Client: My target is a hemerythrin-like domain-containing protein from Rhizobium giardinii. Where does my 63-residue minibinder sit on it?

Target: MHERKLTLCSTLEDIADSLPERVERLTCLTVASALLPLLHHAHHLEETIIFPAYDALPDATKAAGTTQRLRIEHVEDECFADELTEILFKIGREGEVANAEMFGFMLRGFFEGTRRHIAFESEHIAPIVRAAFAKAPHEI

Starting binder: MQRRVLERFVERNPDDDPVVRAERIVLEALVEMEDRGDGDSEDYRFLLDLRRDSPEFRRFLRN

In silico complex, binder last:
């Protein structure tokens, strides 16, 4: 899930770097079709499996309020992705970028935020869950 | 495959310990994914990796 999100971030960065005159319409259509489905899928897995497992752990092994913050970020990122998707579809169908500077800023805000979100989960959520499972009550 | 692991885990670990409860959440998800044919997915591998150092997972690999 993280690898696919990071690949989309790289594609979004390429789009941002191509604005306004070098933008590839097919790339915009492809990303526009994939972005929200990927986020919904990844966020659903995290919110129904990973975050509940983390939240079940003893308070001494985790930081309070961490998954609540991440759930809020998921909502914000999905809203942001919805706006990007509309613009990407329009570029892909019409071939013109109405406000390239603003769109480039939106793209960079999104993929940089997504990279930070993924880094946090990889450094602070998954390792804590994994370490807790390594200490299971008995071995024999 | 994961269903058998889950059955053994439940028998050996009563559901009154927070860590056991957390690991059971992950195991139940793995069973559900296997049942629907997602046993080769990136998500399945990610969830398996969370358990890579679990004693119950290591015992399963040895047998």
């Amino acid at each position: 899930m993280h690898e696919r999100k990071l690949t989309l971030c790289s594609t979004l960065e390429d789009i941002a770097d191509s604005l306004p005159e070098r933008v590839e319409r097919l790339t915009c259509l492809t990303v526009a079709s994939a972005l929200l489905p990927l986020l919904h899928h990844a966020h659903h897995l995290e919110e129904t499996i990973i975050f509940p497992a983390y939240d079940a752990l003893p308070d001494a092994t985790k930081a309070a309020g961490t998954t609540q913050r991440l759930r809020i970020e998921h909502v914000e990122d999905e809203c942001f992705a919805d706006e990007l998707t509309e613009i990407l579809f329009k570029i892909g169908r019409e071939g013109e970028v109405a406000n390239a500077e603003m769109f480039g800023f939106m793209l960079r805000g999104f993929f940089e935020g997504t990279r930070r979100h993924i880094a946090f989960e990889s450094e602070h959520i998954a390792p804590i869950v994994r370490a807790a499972f390594a200490k299971a009550p008995h071995e024999i | 495959m994961q269903r058998r692991v889950l059955e053994r885990f439940v028998e050996r670990n009563p559901d009154d310990d927070p860590v056991v409860r957390a690991e059971r959440i992950v195991l139940e998800a793995l069973v559900e994914m296997e049942d629907r044919g997602d046993g080769d997915s990136e998500d399945y591998r990610f969830l398996l990796d969370l358990r890579r150092d679990s004693p119950e997972f290591r015992r399963f690999l040895r047998n």

Consultant: Its second and third helices lie against a mostly helical site, formed chiefly by target residues H41 to P58 and A126 to P137. All structures and binding outcomes here are computed predictions, not measurements. Each mutant of the binder is built on and compared with the best design so far, the reference.

Client: What does L50->K do?

Consultant: It is far less likely to bind, by the model. Binder L50 rests on target A126 and V129, whereas the lysine mutant has no reliable placement. That nonpolar patch probably cannot accommodate a charge.

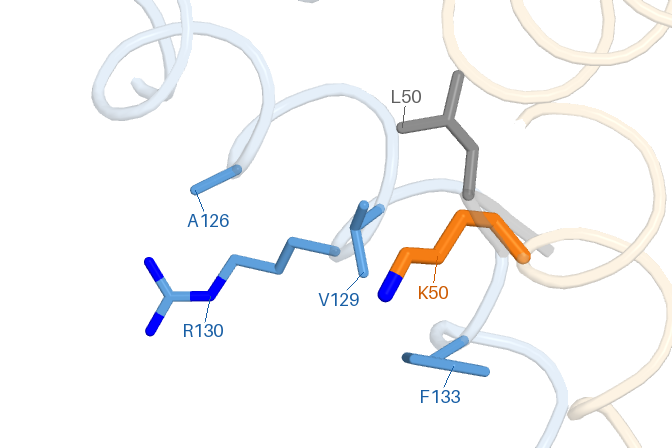
L50->K near target A126, V129 and F133, with the old side chain gray, the new one orange and target residues blue. Only one of the repeated predictions is pictured each time, with dashes for its possible hydrogen bonds; the text counts only contacts that most of the models share.

Client: And V26->N?

Consultant: It underperforms badly in silico. Valine lies against target F133, and with asparagine the binder's position becomes uncertain. A polar amide may lose water there without gaining a hydrogen-bond partner.

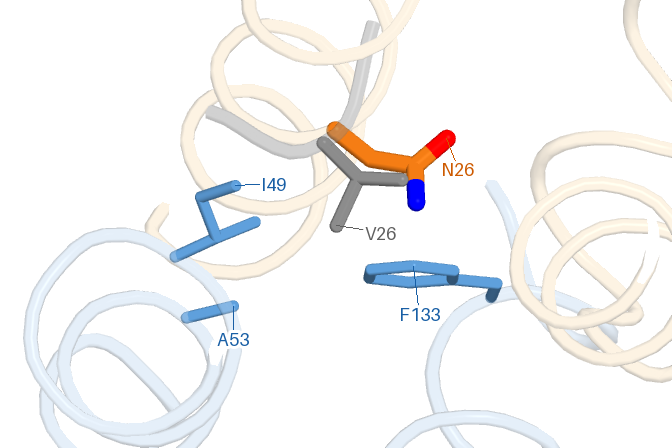
V26->N laid onto the reference pose, near target I49, A53 and F133.

Client: What about F46->Q?

Consultant: This outperforms the start in silico and becomes the reference. Phenylalanine presses against target M1 and I50; glutamine only grazes those and L45. Binder L47 gains contact with target L45 and I50, and binder D43 settles against target H41, so removing the ring may let its neighbours sit closer.

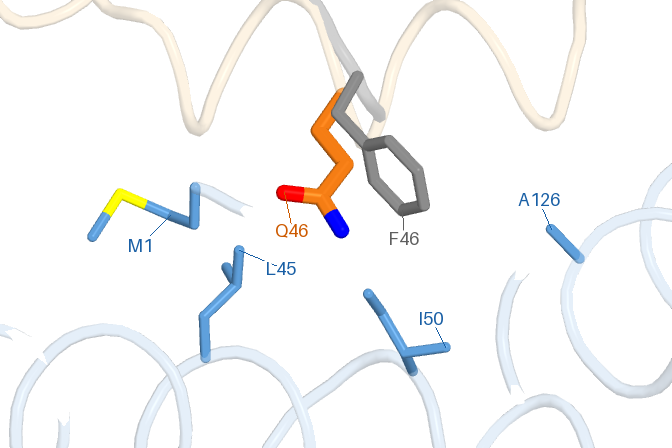
F46->Q near target M1, L45 and I50.

Client: A22->S + E23->Q + F60->A?

Consultant: Less likely to bind, by the model. Binder S22 adds a hydrogen bond to the backbone of target A53 but loses alanine's contact with F133. Binder Q23 stays on target F133 and bonds to the A132 backbone, while position 60 has no lasting contact. These contacts don't readily explain the decline.

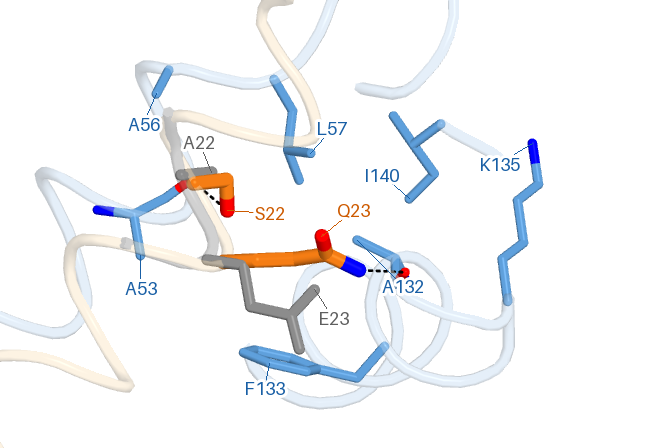
A22->S + E23->Q near target A53, L57, A132 and F133.

Client: D15->G + A22->S + F60->A?

Consultant: More likely to bind, by the model, so all three carry forward. Serine bonds to the target A53 backbone while keeping alanine's contacts with A53, L57 and F133, though binder I25 leaves target I49. Binder positions 15 and 60 have no lasting target contact, and no single change can take the credit.

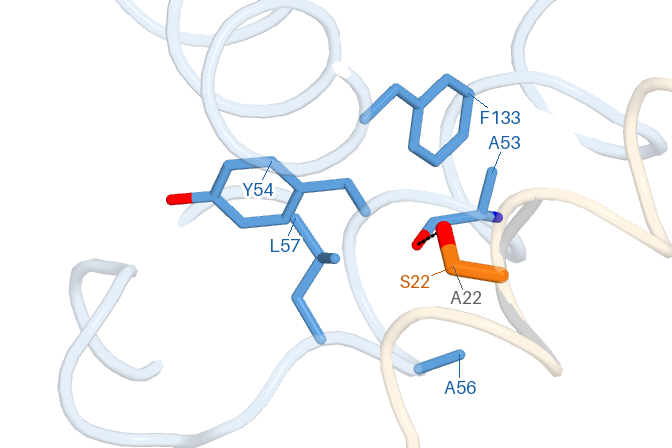
A22->S near target A53, L57 and F133.

Client: How does V10->E + E23->Q + Q46->F fare?

Consultant: In silico, it underperforms heavily. Binder position 10 stays off the target, and Q23 bonds to the target A132 backbone. The restored ring returns to target M1 and I50, while binder L47 loses target I50. That fits the idea that the ring crowds its neighbour, although the other changes may contribute.

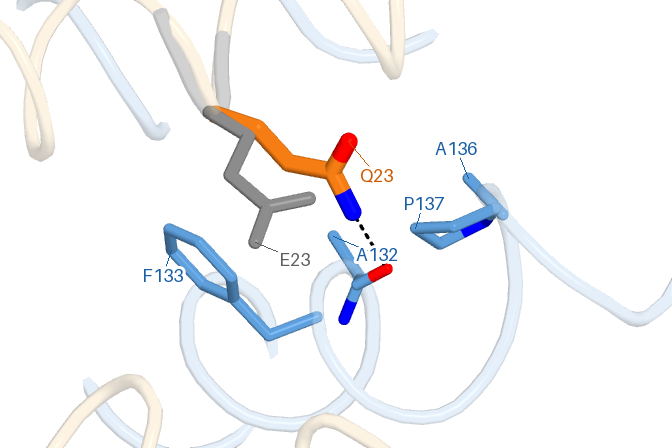
E23->Q near target A132 and F133.

Client: E23->S + A29->S + L47->Q?

Consultant: By the model, much less likely to bind, with no dependable pose. In the reference, binder E23 touches target F133, binder A29 touches target I49, and binder L47 covers target L45, I49 and I50. Polar replacements plausibly suit this greasy surface poorly, but their effects can't be separated.

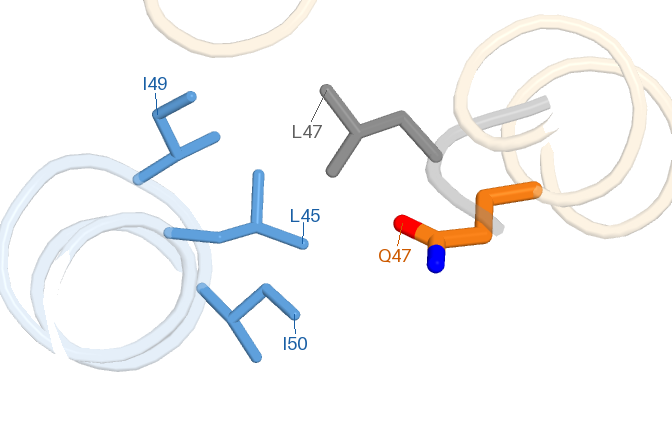
L47->Q laid onto the reference pose, near target L45, I49 and I50.

Client: R12->L + E23->Q + R51->L?

Consultant: It outperforms in silico, and all three join the reference. Binder Q23 and L51 contact target F133 as their predecessors do, while position 12 remains off the interface. Binder V19 and L50 now reach that ring too, and binder E56 meets target P137. Less charge around the ring may help, though no change is isolated.

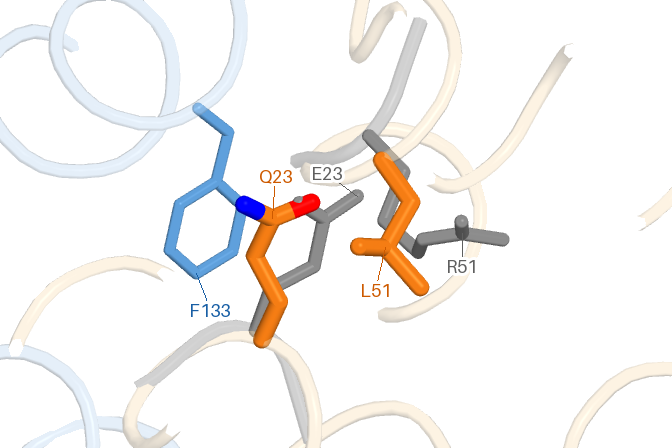
E23->Q + R51->L beside target F133.

Client: What happens with L50->N?

Consultant: It is far less likely to bind, by the model. Leucine spans target A126, V129 and F133; asparagine keeps only F133. As with lysine, a polar group seems a poor substitute for hydrocarbon here.

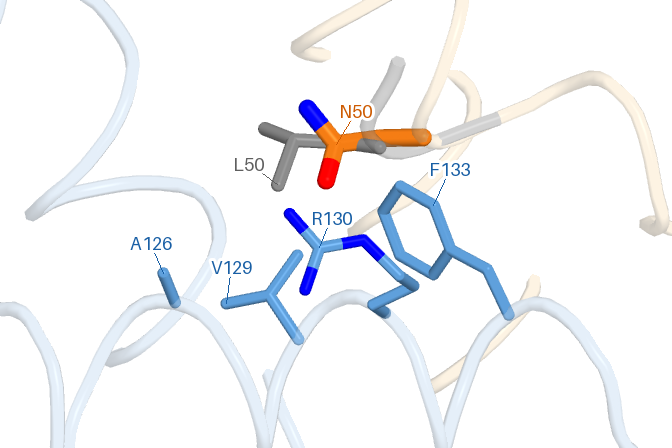
L50->N near target A126, V129 and F133.

Client: I25->Q + M33->V + D53->F?

Consultant: This underperforms greatly in silico. Binder position 25 trades packing on target P52 and A53 for a brush with I49. Valine loses methionine's faint touch on target L45, and phenylalanine only skims target A134, where aspartate rests. Binder P18 and V19 also leave target P58, and binder S22 loses its hydrogen bond, suggesting a loosened second helix.

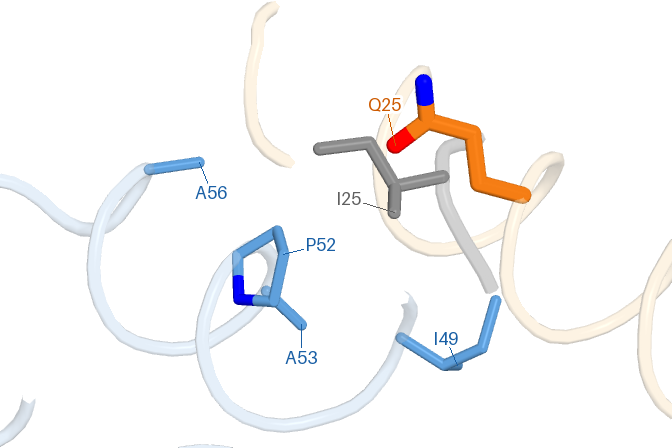
I25->Q near target I49, P52 and A53.

Client: E42->K + L47->M + S54->A?

Consultant: The model makes it less likely to bind. Lysine loses glutamate's salt bridge to target R4 and hydrogen bond to the M1 backbone. Methionine keeps target I49 and I50 but not L45, while alanine, like serine, touches target F133. Either the charge reversal or the reduced packing could matter.

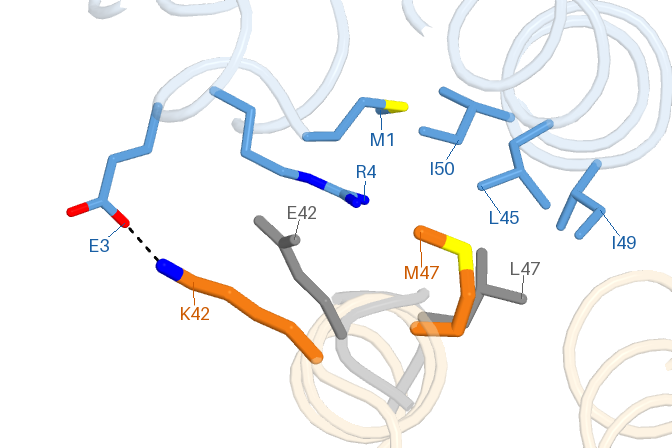
E42->K + L47->M near target M1, R4, L45, I49 and I50.

Client: And S54->Y?

Consultant: It underperforms in silico. Tyrosine keeps serine's contact with target F133 and bonds to the H138 backbone, but the binder shifts, and its V19, S22 and L50 lose that phenylalanine. New contacts with the target's tail apparently don't compensate.

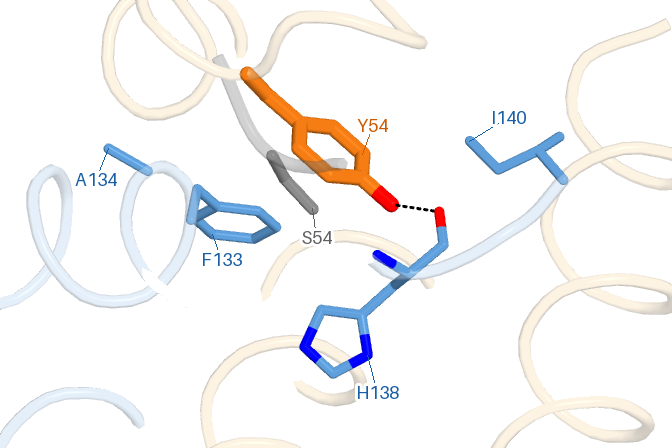
S54->Y near target F133, H138 and I140.

Client: D53->E?

Consultant: About as likely to bind, by the model, so the reference stays. Both acids rest against target A134, and the extra length seems to add nothing in this binder loop.

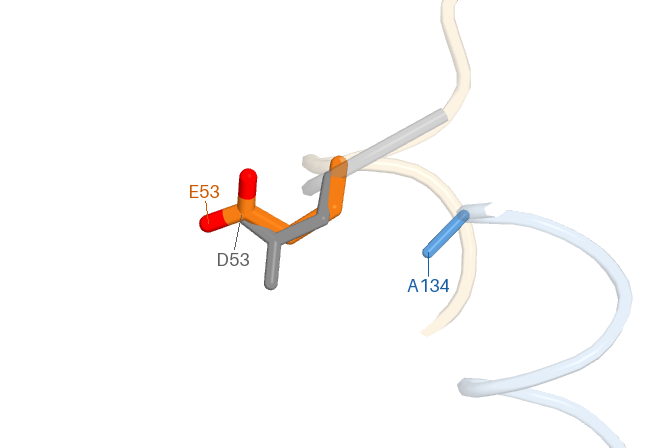
D53->E beside target A134.

Client: What about I25->V + D43->N + P55->K?

Consultant: It underperforms by a wide margin in silico. The shorter valine loses target P52 and A53. Asparagine preserves aspartate's hydrogen bond to target H41, but lysine makes only glancing contacts where proline sits against target A134 and K135. Lost packing at those two sites is a plausible cause.

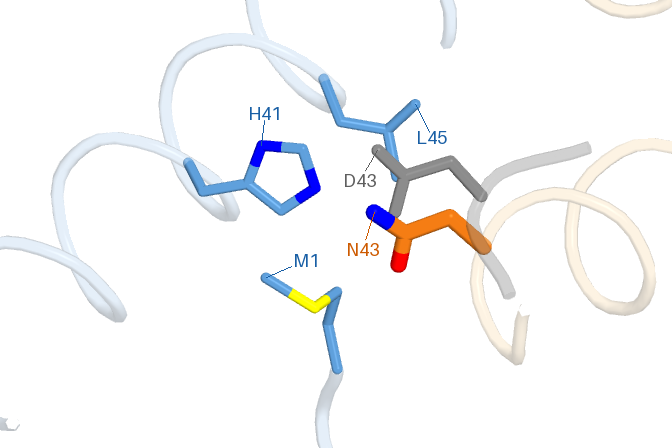
D43->N near target M1, H41 and L45.

Client: S22->N + Q23->V + L50->R?

Consultant: Far less likely to bind, by the model, and no trustworthy pose emerges. All three original residues touch target F133. Arginine facing target A126 and V129 recalls the lysine result, though asparagine might also crowd serine's place beside target A53.

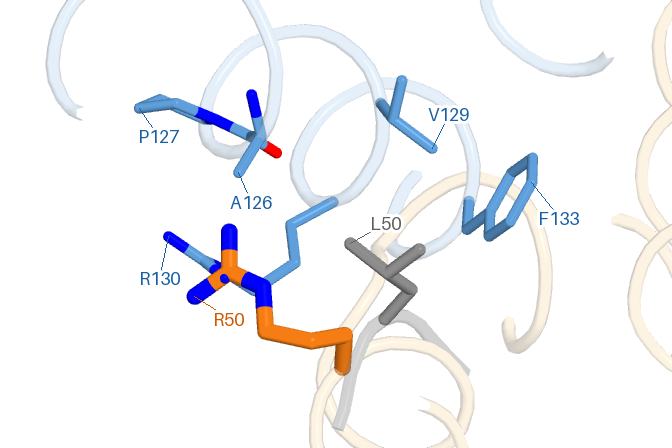
L50->R laid onto the reference pose, near target A126, V129 and F133.

Client: E42->D?

Consultant: It performs about the same in silico and isn't kept. Aspartate retains the salt bridge to target R4 without the bond to the M1 backbone, suggesting that bond is dispensable.

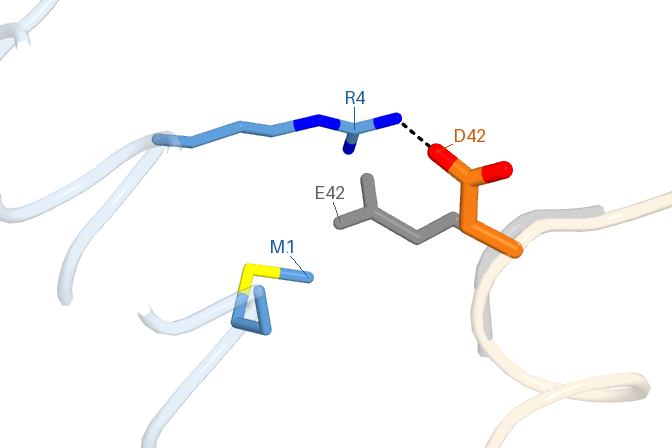
E42->D near target M1 and R4.

Client: P18->I + L47->E + L50->I?

Consultant: This mutant underperforms severely in silico and cannot be placed with confidence. It alters the proline on target P58 and both leucines facing the target's nonpolar patches. Burying glutamate against target L45, I49 and I50 is probably costly, but it isn't the only suspect.

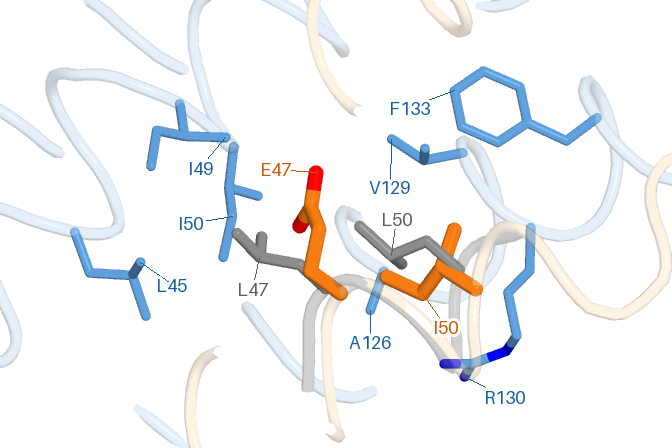
L47->E + L50->I laid onto the reference pose, near target L45, I49, I50, V129 and F133.

Client: How about Q23->R?

Consultant: Less likely to bind, by the model. Arginine keeps glutamine's contact with target F133, reaches P137 and bonds to the backbones of F133 and K135. However, binder V19 and S54 lose target F133, which may outweigh the added hydrogen bonds.

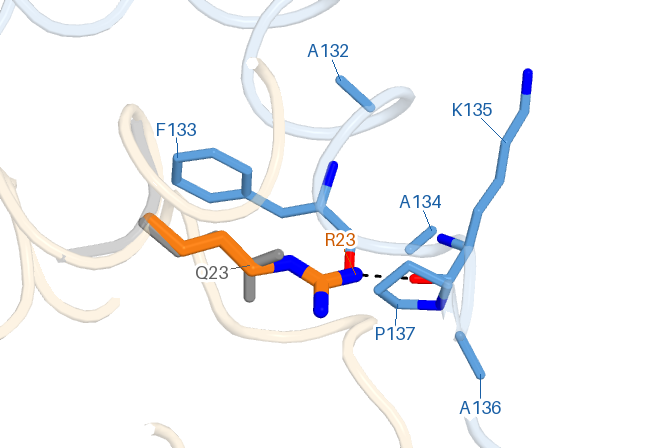
Q23->R near target F133, K135 and P137.

Client: Q23->I + E42->F + L50->I?

Consultant: In silico, it underperforms sharply. Binder I23 still touches target F133, but phenylalanine forfeits glutamate's bonds to target M1 and R4. Binder I50 meets target R130 and F133 while losing A126 and V129, and binder D49 loses its salt bridge to target R130. Leucine's shape may matter, although the isoleucine swap never appears alone.

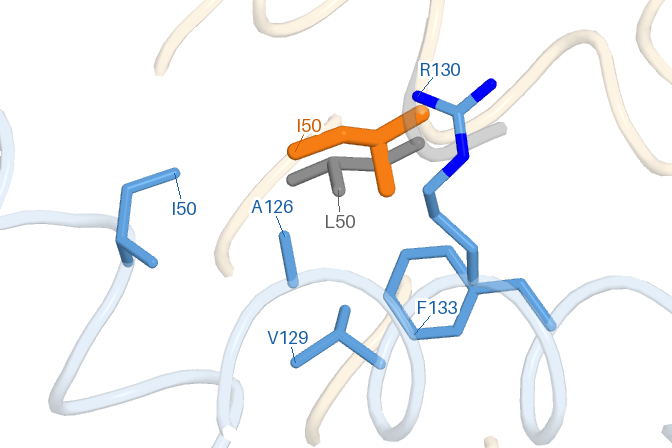
L50->I near target A126, V129, R130 and F133.

Client: Which design is best overall?

Consultant: The one carrying R12->L + D15->G + A22->S + E23->Q + F46->Q + R51->L + F60->A. By the model, it is far more likely to bind than the start, and its interface is confidently predicted.

Final binder: MQRRVLERFVELNPGDDPVVRSQRIVLEALVEMEDRGDGDSEDYRQLLDLLRDSPEFRRALRN

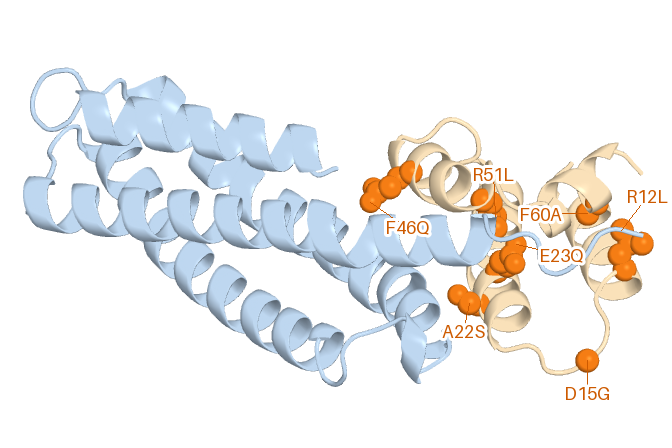
The final complex, with the target pale blue, the binder pale orange and side chains that differ from the start as orange spheres.

Client: So what does this target want from a binder?

Consultant: The predictions favor nonpolar packing at the centre: binder L50 on target A126, V129 and F133, binder V26 on target F133, and binder L47 on target L45, I49 and I50. Beside that leucine, glutamine is preferred to phenylalanine at position 46. Single changes support the choices at 26, 46 and 50, while the case for L47 rests on combinations.

More tentatively, they favor small S22 and uncharged Q23 and L51 on the binder around target F133, with binder I25 and P55 packing at the edges. An acid of either length suits binder position 42, facing target R4.

Avoid polar or charged side chains at binder positions 26, 47 and 50, and bulky replacements such as R23 or Y54, which gain hydrogen bonds at the predicted expense of packing around target F133.